Scientist: The target is UPF0235 protein ENO00_09000, from bacteria: MISIKETTDGVVFNIRVLPRSSRCEIAGIQNDALKLKITAPPIEGQANEECIRFLSDALGVKRNRISIIAGRKSKNKSVAVTGLTTKDIESIIPT

The starting nanobody, numbered sequentially, is: QVQLVESGGGLVQPGRSLRLSCAASGYKLRYRYMAWYRQAPGKQRELVASINIRSTPEYADSVKGRFTISRDNGKNTVYLQMNSLKPEDTAVYYCNVGVGEYWGQGTQVTVSS

Folding the sequences together gives this model.
Amino acid sequence: MISIKETTDGVVFNIRVLPRSSRCEIAGIQNDALKLKITAPPIEGQANEECIRFLSDALGVKRNRISIIAGRKSKNKSVAVTGLTTKDIESIIPT
Amino acid sequence: QVQLVESGGGLVQPGRSLRLSCAASGYKLRYRYMAWYRQAPGKQRELVASINIRSTPEYADSVKGRFTISRDNGKNTVYLQMNSLKPEDTAVYYCNVGVGEYWGQGTQVTVSS
Repeated sequence: MISIKETTDGVVFNIRVLPRSSRCEIAGIQNDALKLKITAPPIEGQANEECIRFLSDALGVKRNRISIIAGRKSKNKSVAVTGLTTKDIESIIPT
Repeated sequence: QVQLVESGGGLVQPGRSLRLSCAASGYKLRYRYMAWYRQAPGKQRELVASINIRSTPEYADSVKGRFTISRDNGKNTVYLQMNSLKPEDTAVYYCNVGVGEYWGQGTQVTVSS
């Protein structure tokens, strides 16, 4: 199951990034992290920007509410999102 | 250069229907958040309908059951089908791609007897 920490201002959860995919998509859960396929190459700035854009589109929140707070150079990243709850994150997980 | 062009607005009588279209160029709409907003004179712009990357729609309470958002990825176009129009639906309708990221110029919808 995905590990989601609720904070005063929102939620923190982990993602695992699969770069160079044919399309952006949520590919399930792996090791308590949300698995994200992205089209960007595994270059930090491009991959991180695409993750933030993709999560913005998926969750329906502006990009500035999403931050990568750890793992900016890693496939395994921690993401903070303001103004959302655990239920909001669970709503975008494929079943 | 991203361009969003809305069309399909007009003057209609209450109870009638309109279909708004938003065609994108210079940008693929596939797998993007898309929304329709509206703004009546003297009021704040409000969300009418959205469709997320999984094609799950959401609607403002005031339009549920009357309006339907959809997309056609082959035509790179998002639609708003507006049925049972009421005078309170009178507004400029704006297409949005990305959450607040790209906007069209708007199309006027006027519902009046």

Colleague: All structures and outcomes here are computed predictions, untested by experiment.

Scientist: The first round changes the binder's CDR1: Y to F at position 31, R to M at 32 and Y to N at 33. How would you categorise it?

Colleague: Strongly affinity-reducing, by prediction. Originally Y31 rests against target R23, R32 forms a salt bridge with target D57, and Y33 lies on target D57 and G60. Methionine cannot supply that bridge, but the variant has no reliable pose, leaving the cause uncertain.

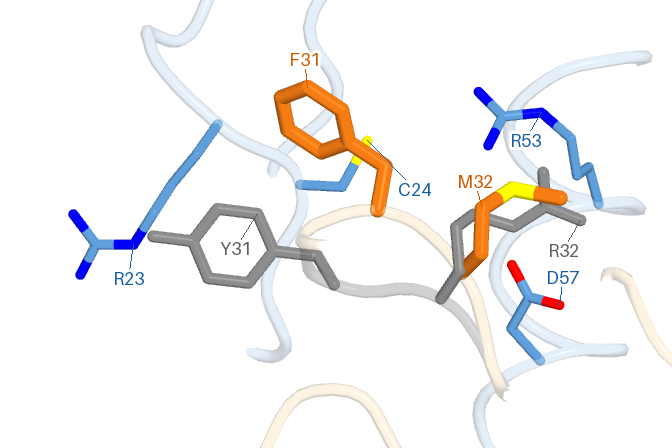
Positions 31 and 32 overlaid on the earlier pose near target R23 and D57, with old side chains gray, new ones orange and target residues blue. Each close-up shows one of several predicted models, with close polar atoms joined by dashes; a bond that most other predictions lack is treated as absent in the text.

Scientist: Take Y to G at 31, R to K at 32, Y to T at 33 and N to D at 52. Is binding diminished?

Colleague: Yes, sharply, in the prediction. Lysine preserves the charge, but both aromatic rings go, and D52 may put an acid near target D57, which N52 only grazes. No dependable pose emerges.

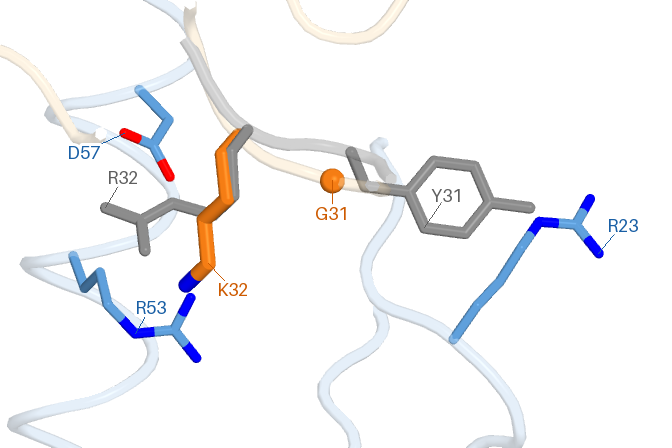
K32 and G31 overlaid near target R23, R53 and D57.

Scientist: Would you keep R to G at 32, Y to W at 33, I to Y at 53 and R to Q at 54?

Colleague: Drop them; predicted binding suffers badly. The variant cannot be placed confidently. Besides removing the bridging arginine, it puts a bulkier ring where CDR2's I53 fits against target helix residues F54, D57 and A58.

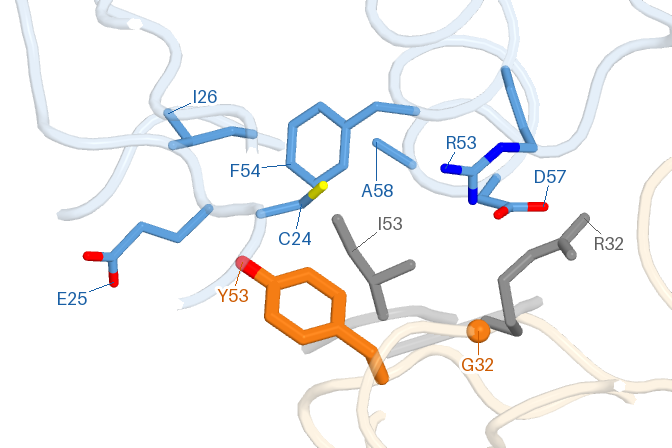
Y53 and G32 overlaid near target F54, D57 and A58.

Scientist: Categorise Y to R at 31, R to S at 32, R to Y at 54 and V to L at 99.

Colleague: Predicted to be heavily affinity-reducing, with the pose unresolved. R31 might repel target R23, serine is uncharged, and leucine could crowd the target's G60–K62 loop, where CDR3's V99 sits.

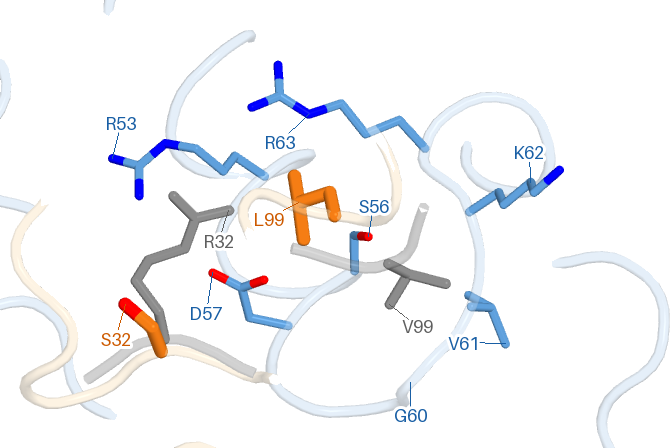
L99 and S32 overlaid near target D57 and G60–K62.

Scientist: Do Y to N at 31 and R to Y at 54 diminish binding?

Colleague: Yes, computed binding falls steeply, even with R32 intact. Y31's ring on target R23 is removed, while R54 only brushes target I92 and P94 beforehand. Without a credible pose, the contacts don't settle why.

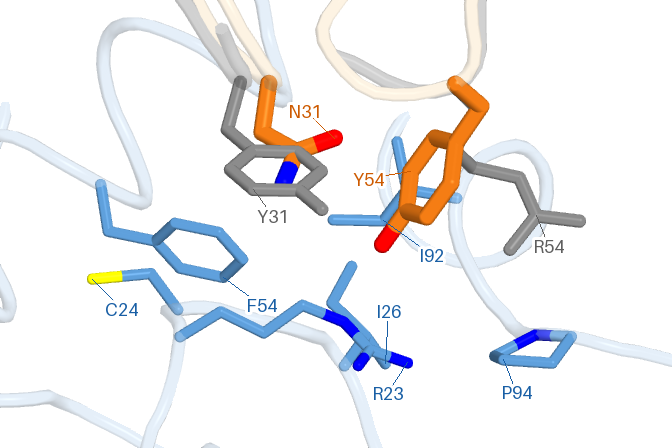
Y54 and N31 overlaid near target R23, I92 and P94.

Scientist: Keep or drop R to Q at 32, N to F at 52 and G to Y at 98?

Colleague: Drop them; expected binding is far weaker, and placement uncertain. Glutamine can hydrogen-bond but lacks the charge to pair with target D57. Large rings also replace small residues at that aspartate's edge, possibly crowding it.

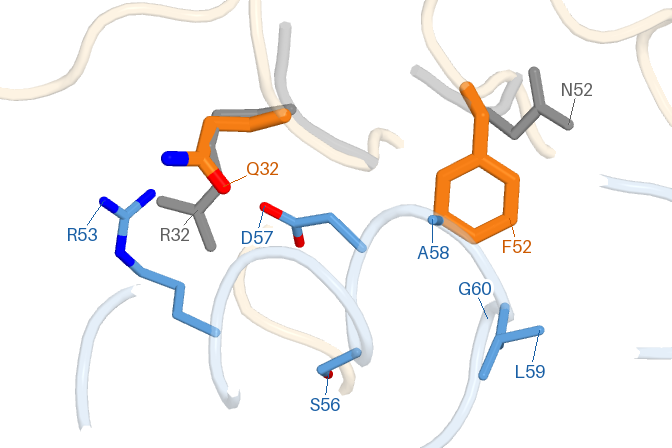
Q32 and F52 overlaid near target D57 and A58.

Scientist: How do you class Y to F at 31, R to N at 32, G to I at 98 and E to N at 101?

Colleague: As severely affinity-reducing in the model, with no clear pose. The charges that pair binder R32 with target D57 and binder E101 with target R63 are both removed, plausibly contributing.

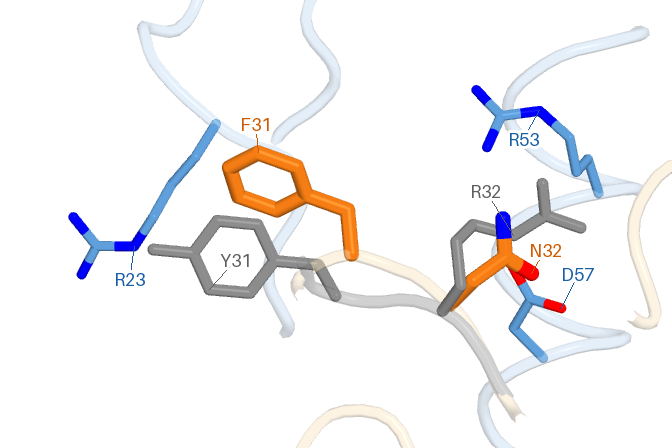
N32 and F31 overlaid near target R23, R53 and D57.

Scientist: Is binding diminished by R to W at 32 and G to S at 98?

Colleague: Yes, greatly, as modelled. Tryptophan would relieve R32's closeness to the positive target R53 and R63, but forfeits the D57 bridge. That may be a poor trade, though the pose is unreliable and serine could contribute.

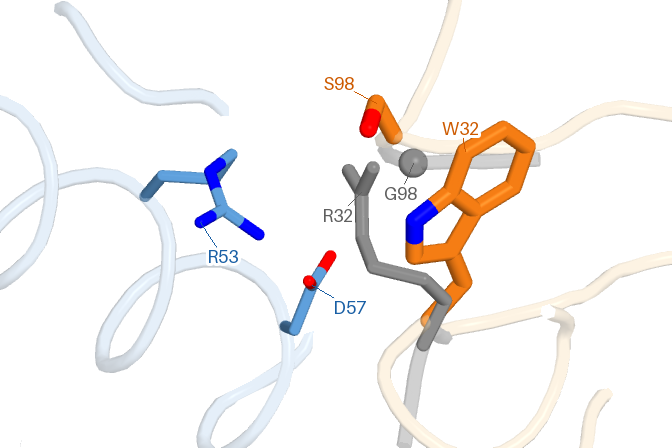
W32 and S98 overlaid near target R53 and D57.

Scientist: Would you keep Y to N at 33, I to R at 53 and G to V at 98?

Colleague: No; predicted binding suffers greatly, and no convincing pose forms. Y33's ring goes, and a charge replaces the isoleucine against target F54 and A58, a patch that presumably prefers nonpolar company.

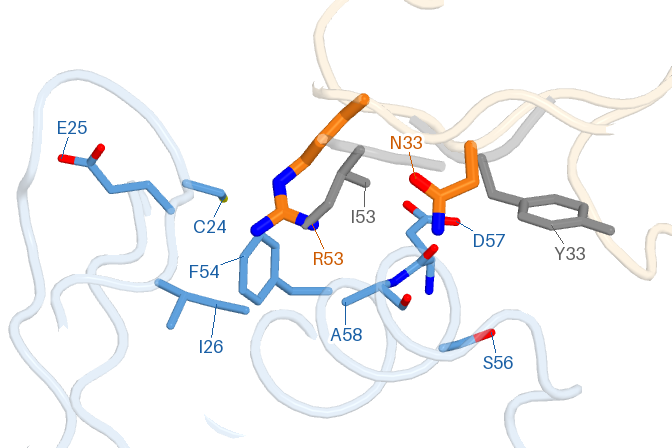
R53 and N33 of the binder overlaid near target F54, D57 and A58.

Scientist: Categorise Y to N at 31, R to V at 54, V to S at 99 and E to D at 101.

Colleague: Markedly affinity-reducing, the prediction says. Every side chain gets smaller, and aspartate might fall short of target R63, E101's partner. With no trustworthy pose, that remains a guess.

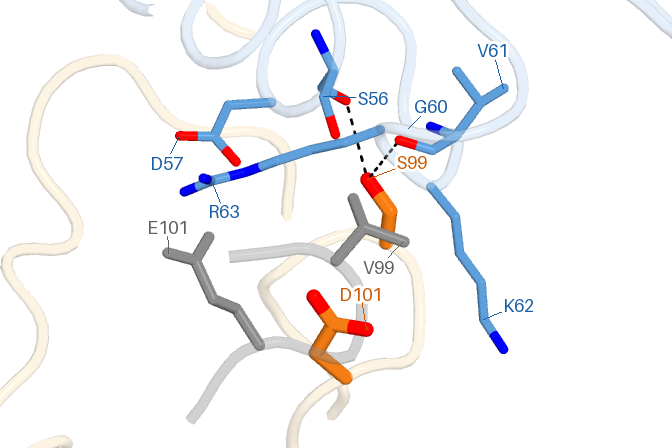
S99 and D101 near target G60, K62 and R63.

Scientist: With Y to F at 33, V to S at 99 and E to D at 101, is binding diminished?

Colleague: Yes, drastically, by computation. Phenylalanine retains the ring that lies on target D57 and G60, so suspicion falls on its missing hydroxyl or the CDR3 changes. The uncertain pose cannot distinguish them.

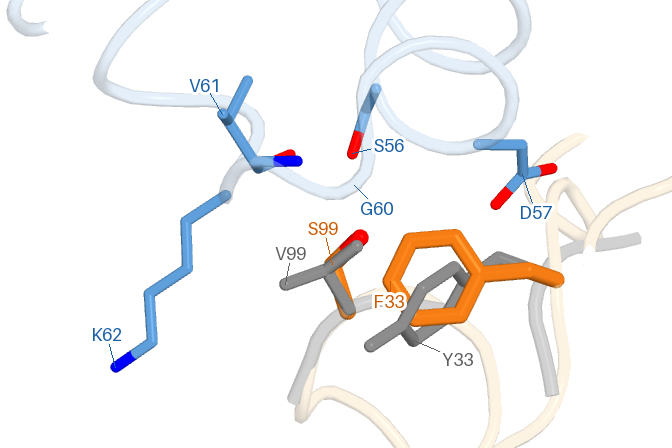
S99 and F33 overlaid near target D57 and G60–K62.

Scientist: Keep or drop I to G at 53 and V to I at 99?

Colleague: Drop them; modelled binding is much worse, again without a settled pose. Glycine strips away the packing on target F54 and A58, and isoleucine adds bulk against the target loop. The starting design remains the running best.

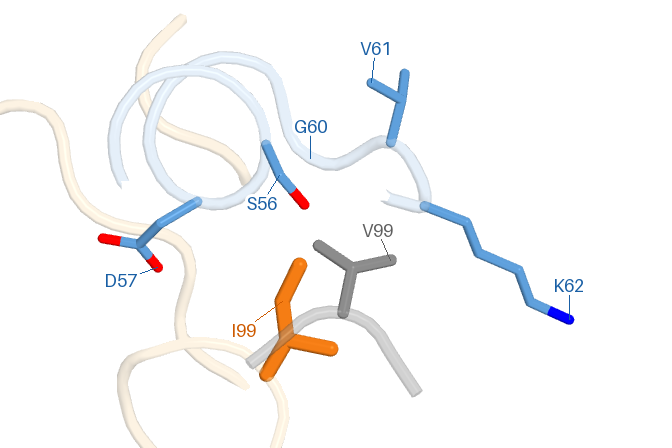
I99 near target G60, V61 and K62.

Scientist: Categorise R to Y at 54, T to R at 56 and G to D at 100.

Colleague: Affinity-enhancing, by prediction, making this the running best. Y54 hydrogen-bonds to the backbone of target I92, which arginine only skims. D100 forms a salt bridge with target K62, where glycine has no steady contact. Position 56 stays unengaged. The new bonds probably help, though neither is isolated.

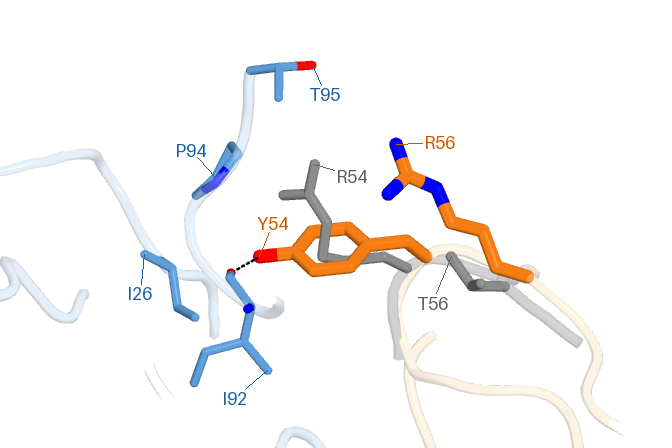
Y54 and R56 near target I26, I92 and P94.

Scientist: On that design, do Y to N at 31, R to K at 32 and G to P at 98 diminish binding?

Colleague: Yes, the predicted loss is large, so they are discarded. Y31's ring, now packed and hydrogen-bonded to target R23, goes, and lysine may not reproduce arginine's hold on target D57. No firm pose confirms this.

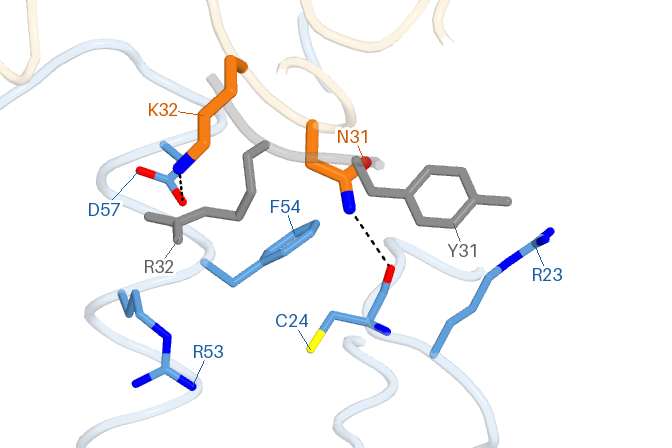
N31 and K32 near target R23, R53 and D57.

Scientist: Would you keep Y to N at 31, Y to L at 33, G to P at 98 and V to S at 99?

Colleague: Keep them; predicted binding improves greatly, giving a new running best. The binder shifts. Position 31 leaves target R23 for target F54 and a backbone bond with A58. L33 lies on target L59 and G60, its backbone bonding to D57. P98 meets target G60, while S99 gives up valine's packing on V61 and K62 and hydrogen-bonds to D57.

In CDR2, N52 and R56 gain hydrogen bonds to target S91, although Y54's bond and some I53 packing disappear. N31, P98 and S99 all appear in earlier losing variants, so their value probably depends on this combination and pose.

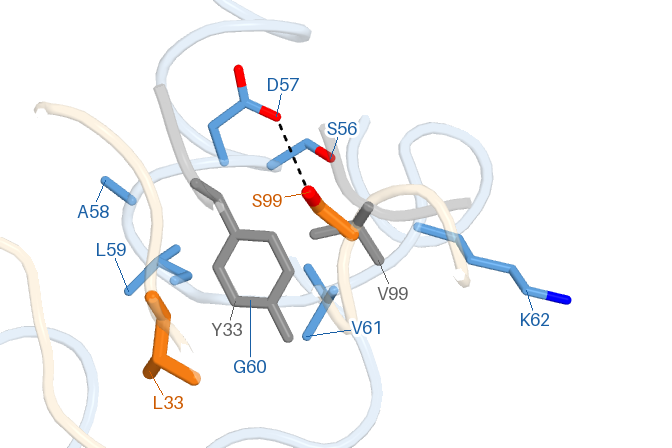
S99 and L33 near target D57, L59 and G60.

Scientist: From there, categorise R to Y at 32, L to W at 33, N to V at 52 and Y to N at 54.

Colleague: Strongly affinity-reducing in the prediction, so none is retained. The pose moves again. Y32 touches target D57 without a salt bridge, and W33 contacts target V61 instead of L59. V52 loses asparagine's hydrogen bonds to target S91, and N54 loses tyrosine's packing on target I92 and P94. These losses probably outweigh the new backbone bonds.

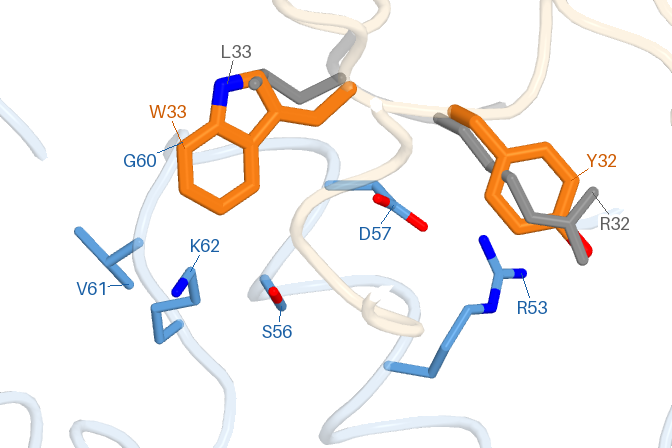
W33 and Y32 near target R53, D57 and V61, with the old binder laid onto the new pose.

Scientist: Is binding diminished by Y to F at 54 and E to D at 101?

Colleague: No; it is predicted to be enhanced, and both stay. Binder F54 keeps the packing on target I92 and P94 and adds I26, a nonpolar patch that plausibly suits a ring without a hydroxyl. D101 preserves the salt bridge E101 makes with target K62 in this pose. The contacts point to phenylalanine, but neither substitution is tried alone.

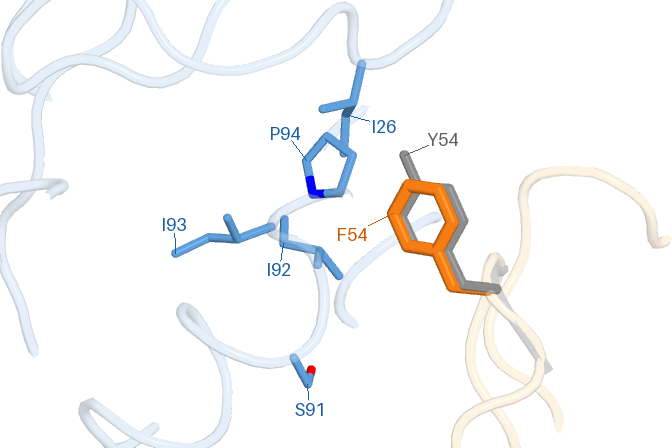
Binder F54 near target I26, I92 and P94.

Scientist: Which design is best overall?

Colleague: This one, with a confidently modelled interface and far better predicted binding than the start: QVQLVESGGGLVQPGRSLRLSCAASGYKLRNRLMAWYRQAPGKQRELVASINIFSRPEYADSVKGRFTISRDNGKNTVYLQMNSLKPEDTAVYYCNVPSDDYWGQGTQVTVSS

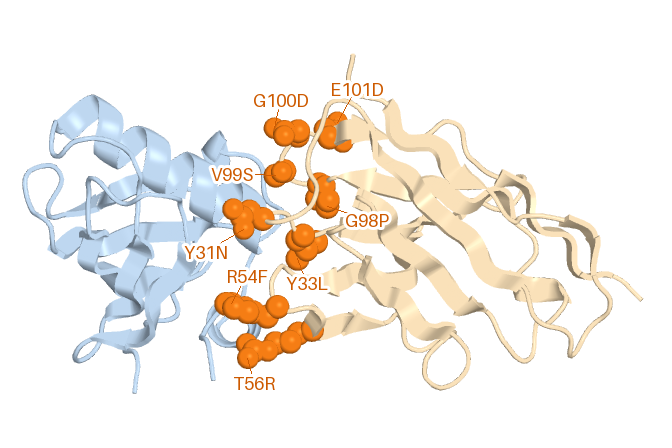
The final complex, target pale blue and binder pale orange, with side chains differing from the start as orange spheres.

Scientist: What does this target want from a binder?

Colleague: The predictions favor arginine at 32 and serine at 99 engaging target D57, with leucine at 33 and proline at 98 against the target's L59–G60 turn. They favor asparagine at 31 and isoleucine at 53 on the target's F54–A58 helix, and phenylalanine at 54 on its I26, I92 and P94 patch. Binder N52 and R56 supply hydrogen bonds around target S91, while acids at 58, 100 and 101 pair with target K87, R53 and K62, respectively.

They argue against replacing R32 or I53: every such variant fares far worse, though always alongside other substitutions. Avoid assuming that the favored residues work separately, since several help only as part of a set that repositions the binder.